# Designing a minibinder for a DUF5615 domain-containing protein

The site on this DUF5615 domain-containing protein poses a problem of mixed chemistry. Its helices, strand and loops present leucines and isoleucines among lysines and glutamates, so a binder must cover oily surface without stranding the nearby charges. Every structure and binding outcome described here is computed, not measured.

Target sequence: MALAYYFDVHIPRAIKNGLLLKGIDVLTSQDDDTSLLSDFEILKRATEKNRVMVSFDDDLLSIAANLISKGDKFGGLIYAHPMRITIGKCVKDLELIALSLLPDEMKNQIIFLPLKSDV

Starting binder sequence: MSDFLDEFDFEELKEEVKKNAKEIKENGKFELKDGDISFIATLYITSDGEKYVVVKLRNDSSKGNSKVLVLFAQLNEDGDVEESFLIIRR

In silico complex, binder last:
């Protein structure tokens, strides 16, 4: 079963739309009415929805890293720095991840985009 | 737990994908299992036609605490590996 994503408010709509056209299930904070929640609460919300969090936010990255260091559980995070990835590359990488990975494999994991040989 | 995954040579995984790339392309999948250790390589084709082999190496010998390694290998049109990258080591 393909992964489902949870996008924070900062992910450009073009990325969501590109994934939806490819049949990938994306829920955003705007769709879920969680735009005002803290970064920790949004990450927890994504986990409750059985979705992998996708974010450009360094604060979410730091929270996820801290959870991992403490042995606390969450549904996983895919992080990219917005100045280091194009919309097209982001859509391609997220499609590949959604098609090929299982929710169990994303648990308590951080993946950095873009996917490259030097990652 | 298993030192196999902690000391695994990623170049050996890449070479294994290269050796079996044509079979994986033709059959869509290549599997080996030896007890609690499994090696599964699966062909994925993205919507824009790019081909990847996703290799999952698992060791389930530790009850409820599996070790997992996931490698992505991008294939060219001839089925040869162009690029590979590790995305999960747990």
């Amino acid at each position: 079963m393909a992964l489902a994503y949870y996008f924070d408010v900062h992910i450009p709509r073009a990325i969501k739309n590109g994934l939806l056209l490819k049949g990938i299930d994306v829920l955003t904070s705007q769709d879920d009415d969680t735009s005002l929640l803290s970064d920790f609460e949004i990450l927890k919300r994504a986990t409750e929805k059985n979705r992998v969090m996708v974010s450009f936010d360094d604060d979410l990255l730091s929270i996820a890293a801290n959870l991992i260091s403490k042995g606390d559980k969450f549904g996983g995070l895919i992080y990219a720095h917005p100045m280091r990835i194009t919309i097209g590359k982001c859509v391609k990488d997220l499609e590949l991840i959604a098609l090929s990975l299982l929710p169990d494999e994303m648990k308590n994991q951080i993946i950095f985009l873009p996917l490259k040989s030097d990652v | 737990m298993s030192d196999f995954l902690d000391e695994f040579d990623f170049e050996e995984l890449k070479e294994e994908v290269k050796k079996n790339a044509k079979e994986i392309k033709e059959n869509g999948k290549f599997e080996l299992k030896d007890g609690d250790i499994s090696f599964i390589a699966t062909l994925y084709i993205t919507s824009d036609g790019e081909k990847y082999v996703v290799v999952k190496l698992r060791n389930d010998s530790s009850k409820g605490n599996s070790k997992v390694l996931v490698l992505f290998a991008q294939l060219n049109e001839d089925g040869d590996v162009e690029e590979s990258f590790l995305i999960i080591r747990r």

The 90-residue binder faces the site with several strands and their connecting loops. Edits are always made in the binder; Lys22 and all residues numbered above 90 belong to the target. Each mutant is built on and compared with the reference, the best design so far, which at first is the starting binder.

1. What happens on changing aspartate 48 to valine, phenylalanine 85 to leucine and arginine 90 to tyrosine? Computed binding goes down. Phe85 lies against the target's Leu115, Lys116 and Ser117, whereas the smaller leucine meets Asp118 instead. Tyr90 rests on Glu105 and Gln109 but lacks arginine's hydrogen bond to the Glu105 backbone. Either loss could matter, while loop position 48 makes only glancing contact in both forms.

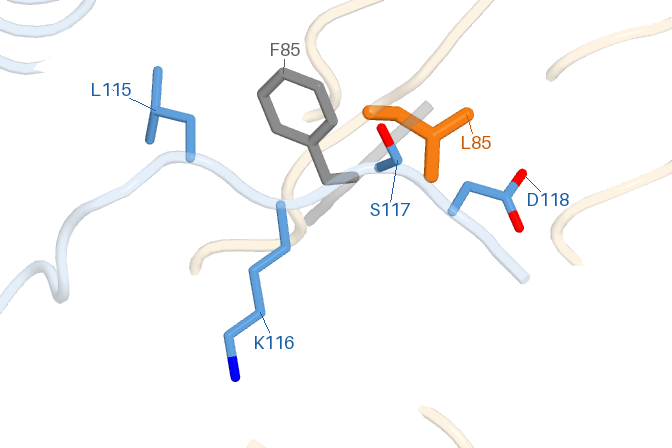
Phenylalanine 85 to leucine near Leu115, Lys116, Ser117 and Asp118, with the old side chain gray, the new one orange and target residues blue. In every panel, a dashed line is a polar contact in that particular model; the description keeps to bonds found in a majority of the models.

2. How does the binder respond to phenylalanine 72 to methionine with serine 84 to proline? Predicted affinity increases, and this mutant becomes the reference. Met72 keeps the ring's contact with Leu96 but gives up Ser100 and Leu101, and Pro84 loses serine's faint touch on Ser117. These contacts do not explain the gain. A flexible methionine may fit more easily, or proline may stiffen the loop.

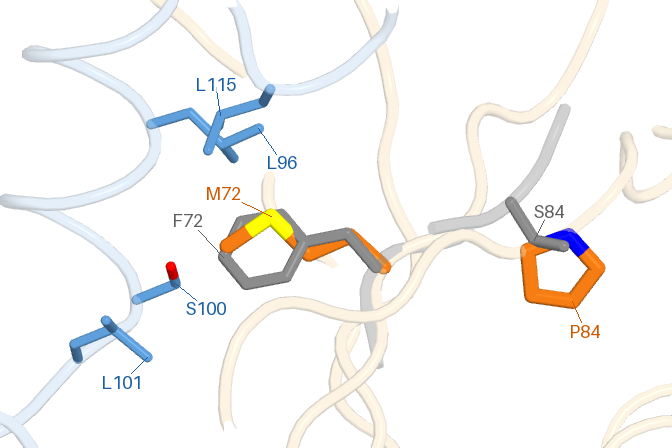
Phenylalanine 72 to methionine and serine 84 to proline, with target Leu96, Ser100, Leu101 and Leu115.

3. What follows from tyrosine 52 to phenylalanine and glutamate 83 to isoleucine? The mutant scores far below the reference. Either ring at strand position 52 sits on Leu96, and Ile83 adds a contact with Ser117, so the cause is not evident. The missing tyrosine hydroxyl and the newly oily loop residue are both candidates.

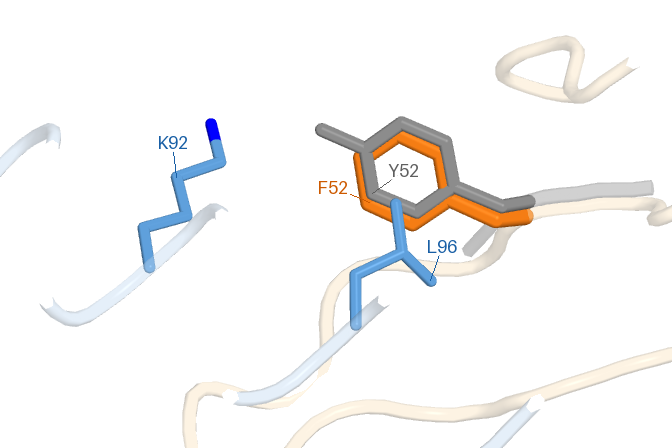
Tyrosine 52 to phenylalanine, with target Lys92 and Leu96.

4. How does glutamate 83 to arginine fare alongside arginine 90 to histidine? The pair is predicted to destabilize the complex. In the reference, Arg90 reaches from the end of the last strand to hydrogen-bond with the backbone of Asp104 and Glu105. The shorter histidine only grazes Lys107 and Gln109, and Arg83 offers little in return, just brushing Ser117 and Asp118.

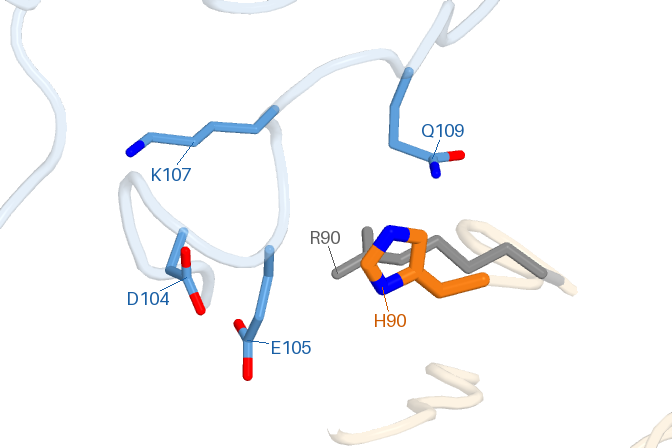
Arginine 90 to histidine, with target Asp104, Glu105, Lys107 and Gln109.

5. What is the effect of glutamate 50 to isoleucine and valine 54 to isoleucine, both on one strand? Predicted affinity decreases. Glu50 forms a salt bridge with the target's Lys92, which a hydrocarbon side chain cannot replace. Ile54 meets Ser100 just as valine does, so the lost charge pair is the likelier cause, although the binder's Ile87 also leaves Leu115.

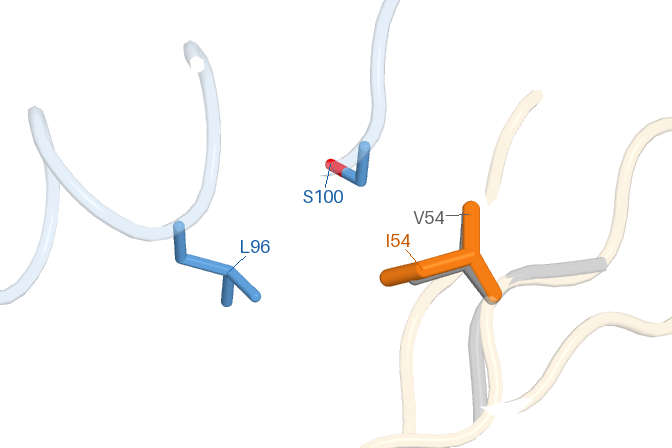
Valine 54 to isoleucine, with target Leu96 and Ser100.

6. What comes of isoleucine 45 to valine with serine 47 to glutamine? Computed binding falls. From its loop, Ser47 hydrogen-bonds to the target's Lys22 and Glu95. Glutamine keeps the backbone bond to Glu95 and leans on Lys22, but the side-chain bonds disappear, perhaps because it is too long. Val45 also loses a faint contact with Leu99.

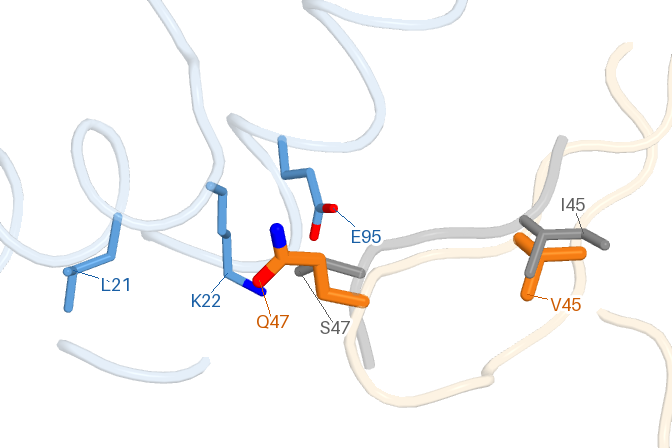
Serine 47 to glutamine and isoleucine 45 to valine, with target Leu21, Lys22 and Glu95.

7. What if the edits are glutamate 50 to leucine and lysine 56 to glutamate? Predicted affinity drops steeply, and the model cannot place the binder reliably. In the reference, Glu50 pairs with Lys92, while Lys56 pairs with Glu105 and hydrogen-bonds to the Ser100 backbone. The edits remove both charge partners and would plausibly set one acid against another.

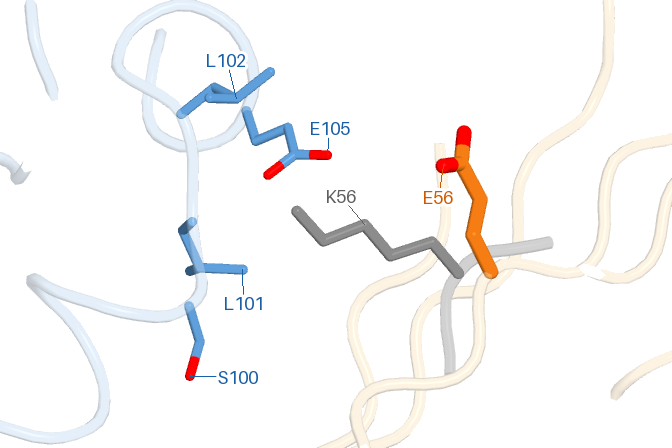
Lysine 56 to glutamate, with target Ser100, Leu101, Leu102 and Glu105.

8. Where do lysine 56 to serine and phenylalanine 85 to methionine lead? Computed binding goes down sharply. Serine makes none of lysine's contacts with Ser100 and Glu105, and the neighboring Val54 also loses Ser100. Met85 still covers Leu115 and Lys116, which points toward the lost lysine as the larger cost without proving it.

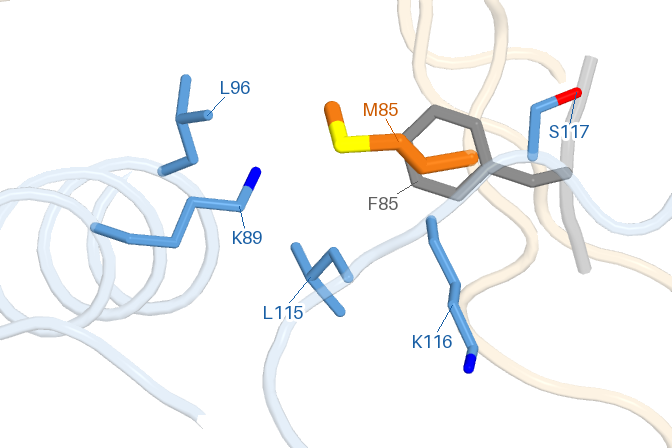
Phenylalanine 85 to methionine, with target residues including Leu115, Lys116 and Ser117.

9. How do serine 47 to isoleucine and glutamate 50 to lysine compare with the reference? They score far below it. Ile47 trades hydrogen bonds for packing against Glu95, Leu96 and Leu99, and Lys50, now sharing the charge of Lys92, has no stable partner. The binder shifts, and its Tyr44 leaves Leu99 and Ser100. The new oily contact apparently cannot pay for these losses.

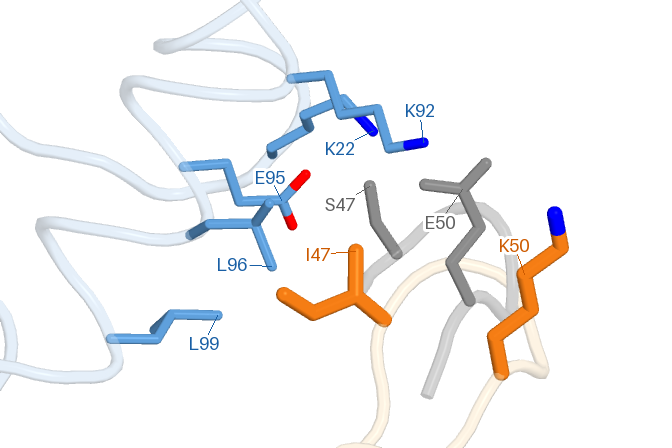
Serine 47 to isoleucine and glutamate 50 to lysine, with target Lys22, Lys92, Glu95, Leu96 and Leu99.

10. What results from threonine 46 to alanine, aspartate 48 to tyrosine and methionine 72 to lysine? The trio is predicted to destabilize the complex severely, leaving no trustworthy binding geometry. Lys72 would bring a charge to where methionine rests on Leu96, probably at a cost. The mutant also gives up the salt bridge from Asp48 to Lys22 and the light contacts of Thr46, so the cause cannot be singled out.

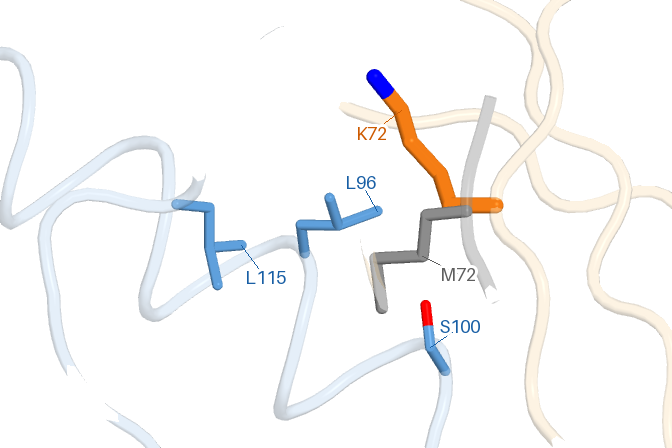
Methionine 72 to lysine, with target Leu96, Ser100 and Leu115.

11. What do isoleucine 45 to valine, lysine 56 to valine and arginine 90 to methionine do together? Predicted affinity decreases. Position 45 still skims Leu99, but Val56 hardly reaches Glu105, and Met90 swaps backbone hydrogen bonds for packing on Leu101 and Gln109. The binder moves, and its Phe85 leaves Leu115 and Lys116. New salt bridges, from its Lys14 to Asp118 and its Arg58 to Glu105, seem not to compensate.

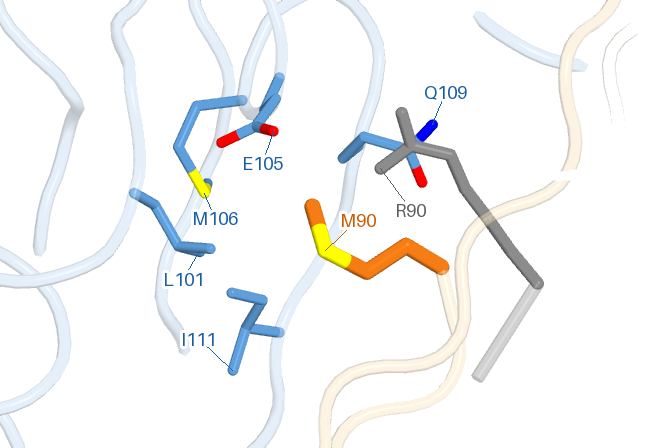
Arginine 90 to methionine, with the old binder overlaid on the new pose near target Leu101, Glu105 and Gln109.

12. And serine 47 to histidine with isoleucine 88 to glutamate? Computed binding goes down. Like glutamine, histidine leans on Lys22 and keeps only the backbone bond to Glu95. Ile88 packs against Glu105 and Ile111, an acidic and oily setting that probably suits glutamate poorly, and Glu88 merely brushes Ile110 through Phe112. The binder shifts, and Arg90 loses its bond to Asp104.

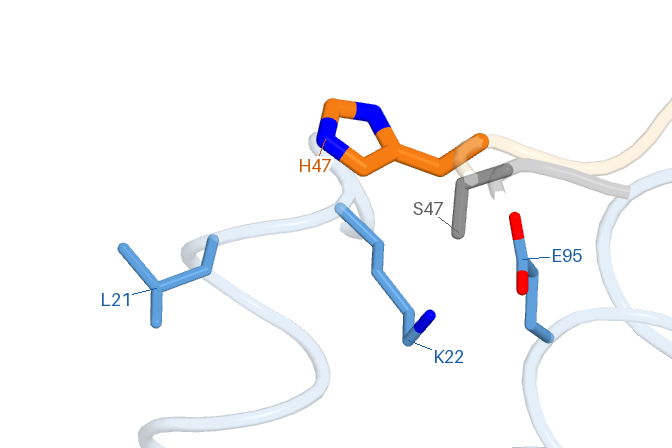
Serine 47 to histidine, with target Leu21, Lys22 and Glu95.

13. What is the outcome of isoleucine 45 to methionine, glutamate 83 to isoleucine and arginine 90 to glutamine? This mutant scores below the reference. Met45 and Ile83 stay marginal, near Leu99 and Ser117 respectively. Gln90 can donate hydrogen bonds, yet makes none of arginine's bonds to Asp104 and Glu105, suggesting that reach or charge matters here.

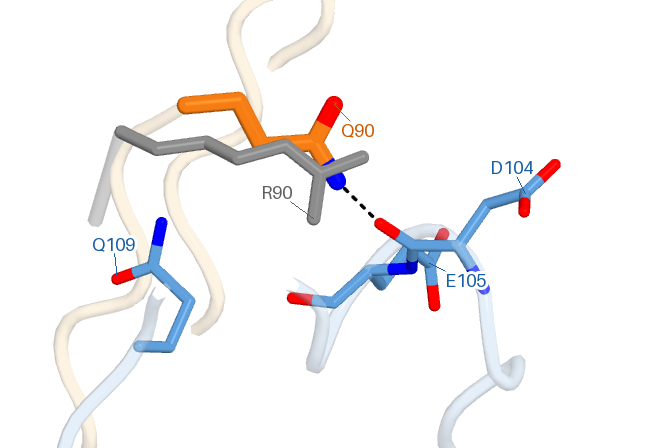
Arginine 90 to glutamine, with the old binder overlaid on the new pose near target Asp104, Glu105 and Gln109.

14. How does the complex take glutamate 83 to aspartate and isoleucine 87 to phenylalanine? Predicted affinity declines. Neither acid at 83 holds a lasting contact, which directs attention to strand position 87. Isoleucine nestles against Ile111 and Leu115, whereas phenylalanine loses both, presumably because its flat ring fits badly. A new backbone bond from the binder's Arg89 to Gln109 does not offset this.

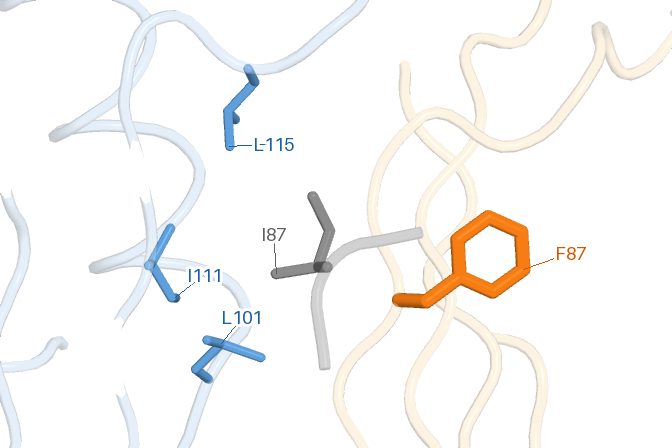
Isoleucine 87 to phenylalanine, with target Leu101, Ile111 and Leu115.

15. What about isoleucine 45 to tyrosine, serine 47 to aspartate and phenylalanine 85 to glutamate? Computed binding goes down by a wide margin. Asp47 loses all of serine's hydrogen bonds, possibly repelled by Glu95, and Asp48 parts from Lys22. Tyr45 makes no lasting contact. Glu85 stays on Leu115 and Lys116 and even bonds to the latter's backbone, though a charge may be a poor cover for leucine.

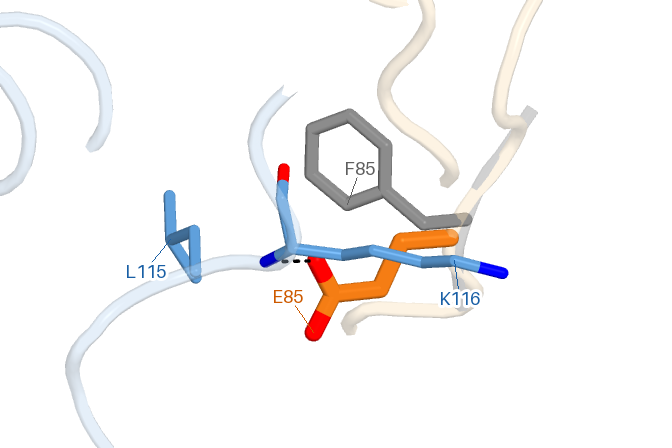
Phenylalanine 85 to glutamate, with target Leu115 and Lys116.

16. What happens with threonine 46 to leucine, valine 70 to isoleucine and phenylalanine 85 to tyrosine? These edits are predicted to stabilize the complex, and all three pass into a new reference. Leu46 packs against Glu95 and Leu96, which threonine only skims. Ile70 likewise turns a faint touch on Leu101 into packing on Leu101 and Glu105, while Tyr85 keeps a ring over Leu115 and Lys116. Fuller packing plausibly outweighs the loss of the salt bridge from Asp48 to Lys22, but no single edit can be credited.

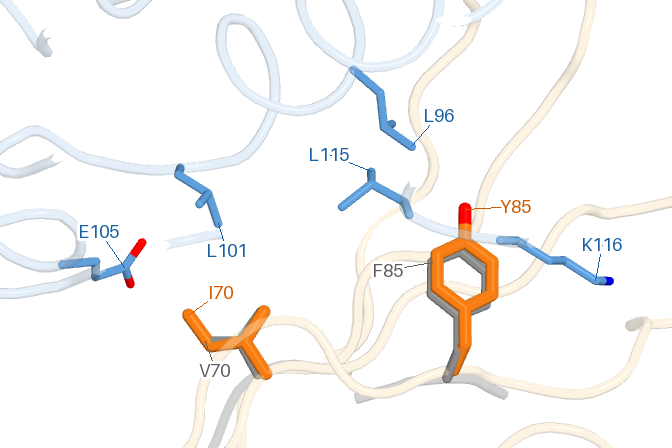
Phenylalanine 85 to tyrosine and valine 70 to isoleucine, with target Leu96, Leu101, Glu105, Leu115 and Lys116.

17. How do serine 47 to asparagine and lysine 56 to valine fare? The mutant scores far below the reference and yields no dependable docked structure. It replaces both the serine that bonds to Lys22 and Glu95 and the lysine that bonds to Ser100 and Glu105. Disturbing the two polar sites together may leave too little to orient the binder.

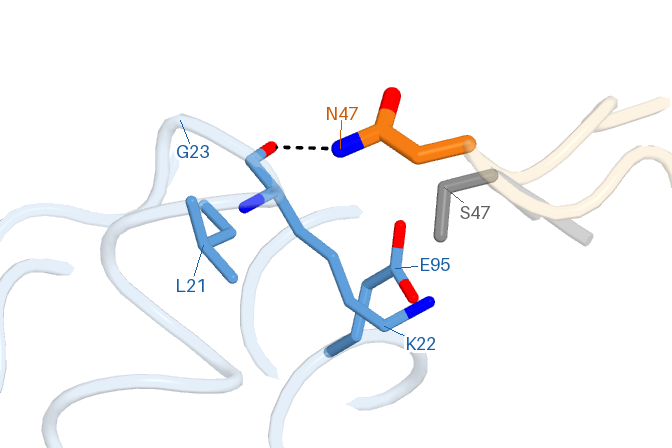
Serine 47 to asparagine, with target Leu21, Lys22, Gly23 and Glu95.

18. What do phenylalanine 30 to isoleucine and proline 84 to alanine bring? Predicted affinity is essentially unchanged, and the reference stays. Position 30 has no lasting target contact in either form. Unlike proline, Ala84 touches Asp118 and forms a hydrogen bond with it, backbone to backbone, but this contact near the target's chain end brings no evident gain.

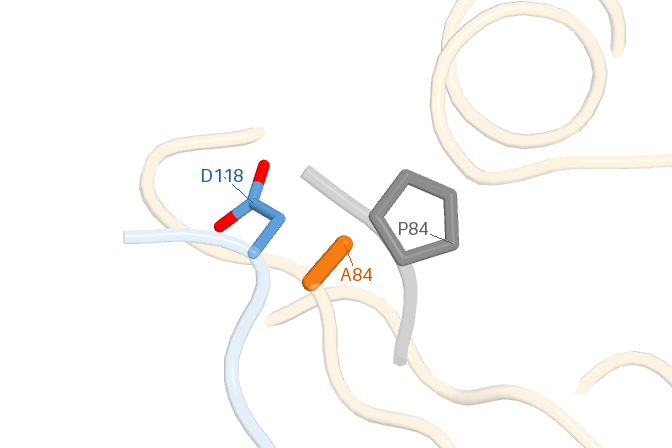
Proline 84 to alanine, with target Asp118.

19. What is the effect of leucine 57 to isoleucine with glutamate 77 to aspartate? Computed binding holds about level, and neither edit is kept. Both preserve the side chain's chemical character, one in a strand and one in a loop, and neither position engages the target before or after.

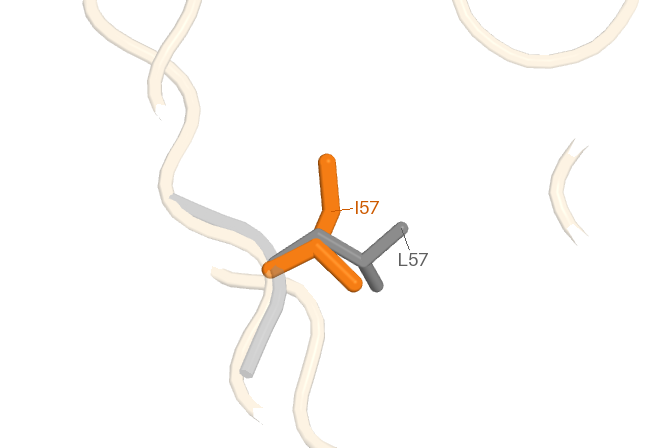
Leucine 57 to isoleucine, with no target residue close enough to be drawn.

The best design is mutant 16, which scores above the starting binder and has a confidently predicted interface. It carries Leu46, Ile70, Met72, Pro84 and Tyr85.

Final binder sequence: MSDFLDEFDFEELKEEVKKNAKEIKENGKFELKDGDISFIATLYILSDGEKYVVVKLRNDSSKGNSKVLILMAQLNEDGDVEEPYLIIRR

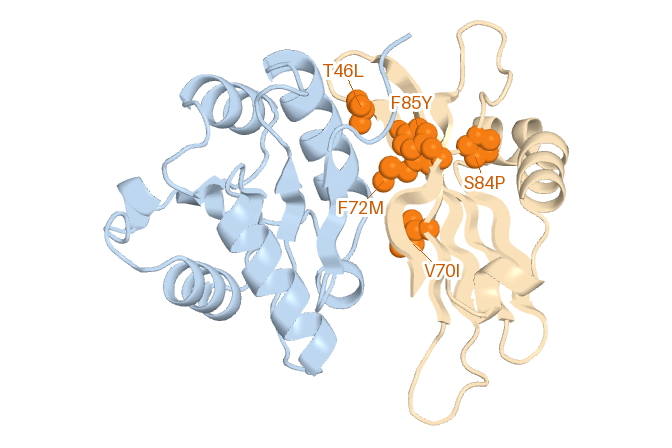
The whole final complex, with the target pale blue, the binder pale orange and side chains that differ from the start as orange spheres.

What does this target want from a binder? Every mutant combines edits, so the preferences at single positions are inferences. The predictions favor a well-filled hydrophobic face: Tyr44 on Leu99, Leu46 and Tyr52 on Leu96, Val54 on Ser100, Ile70 on Leu101, and Met72, which in the final model reaches Leu96, Ile97 and Leu101. On the last strand they favor an aromatic ring at 85 over Leu115 and Lys116, and branched aliphatic side chains at 87 and 88 against Ile111.

Around that face, the predictions favor specific polar partners: a small hydroxyl at 47 for Lys22 and Glu95, an acid at 50 for Lys92, a lysine at 56 for Glu105 and the Ser100 backbone, and an arginine at 90 for the Glu105 backbone. They argue against enlarging Ser47, removing or reversing those charges, putting charges at 72, 85 or 88, and placing a ring at 87.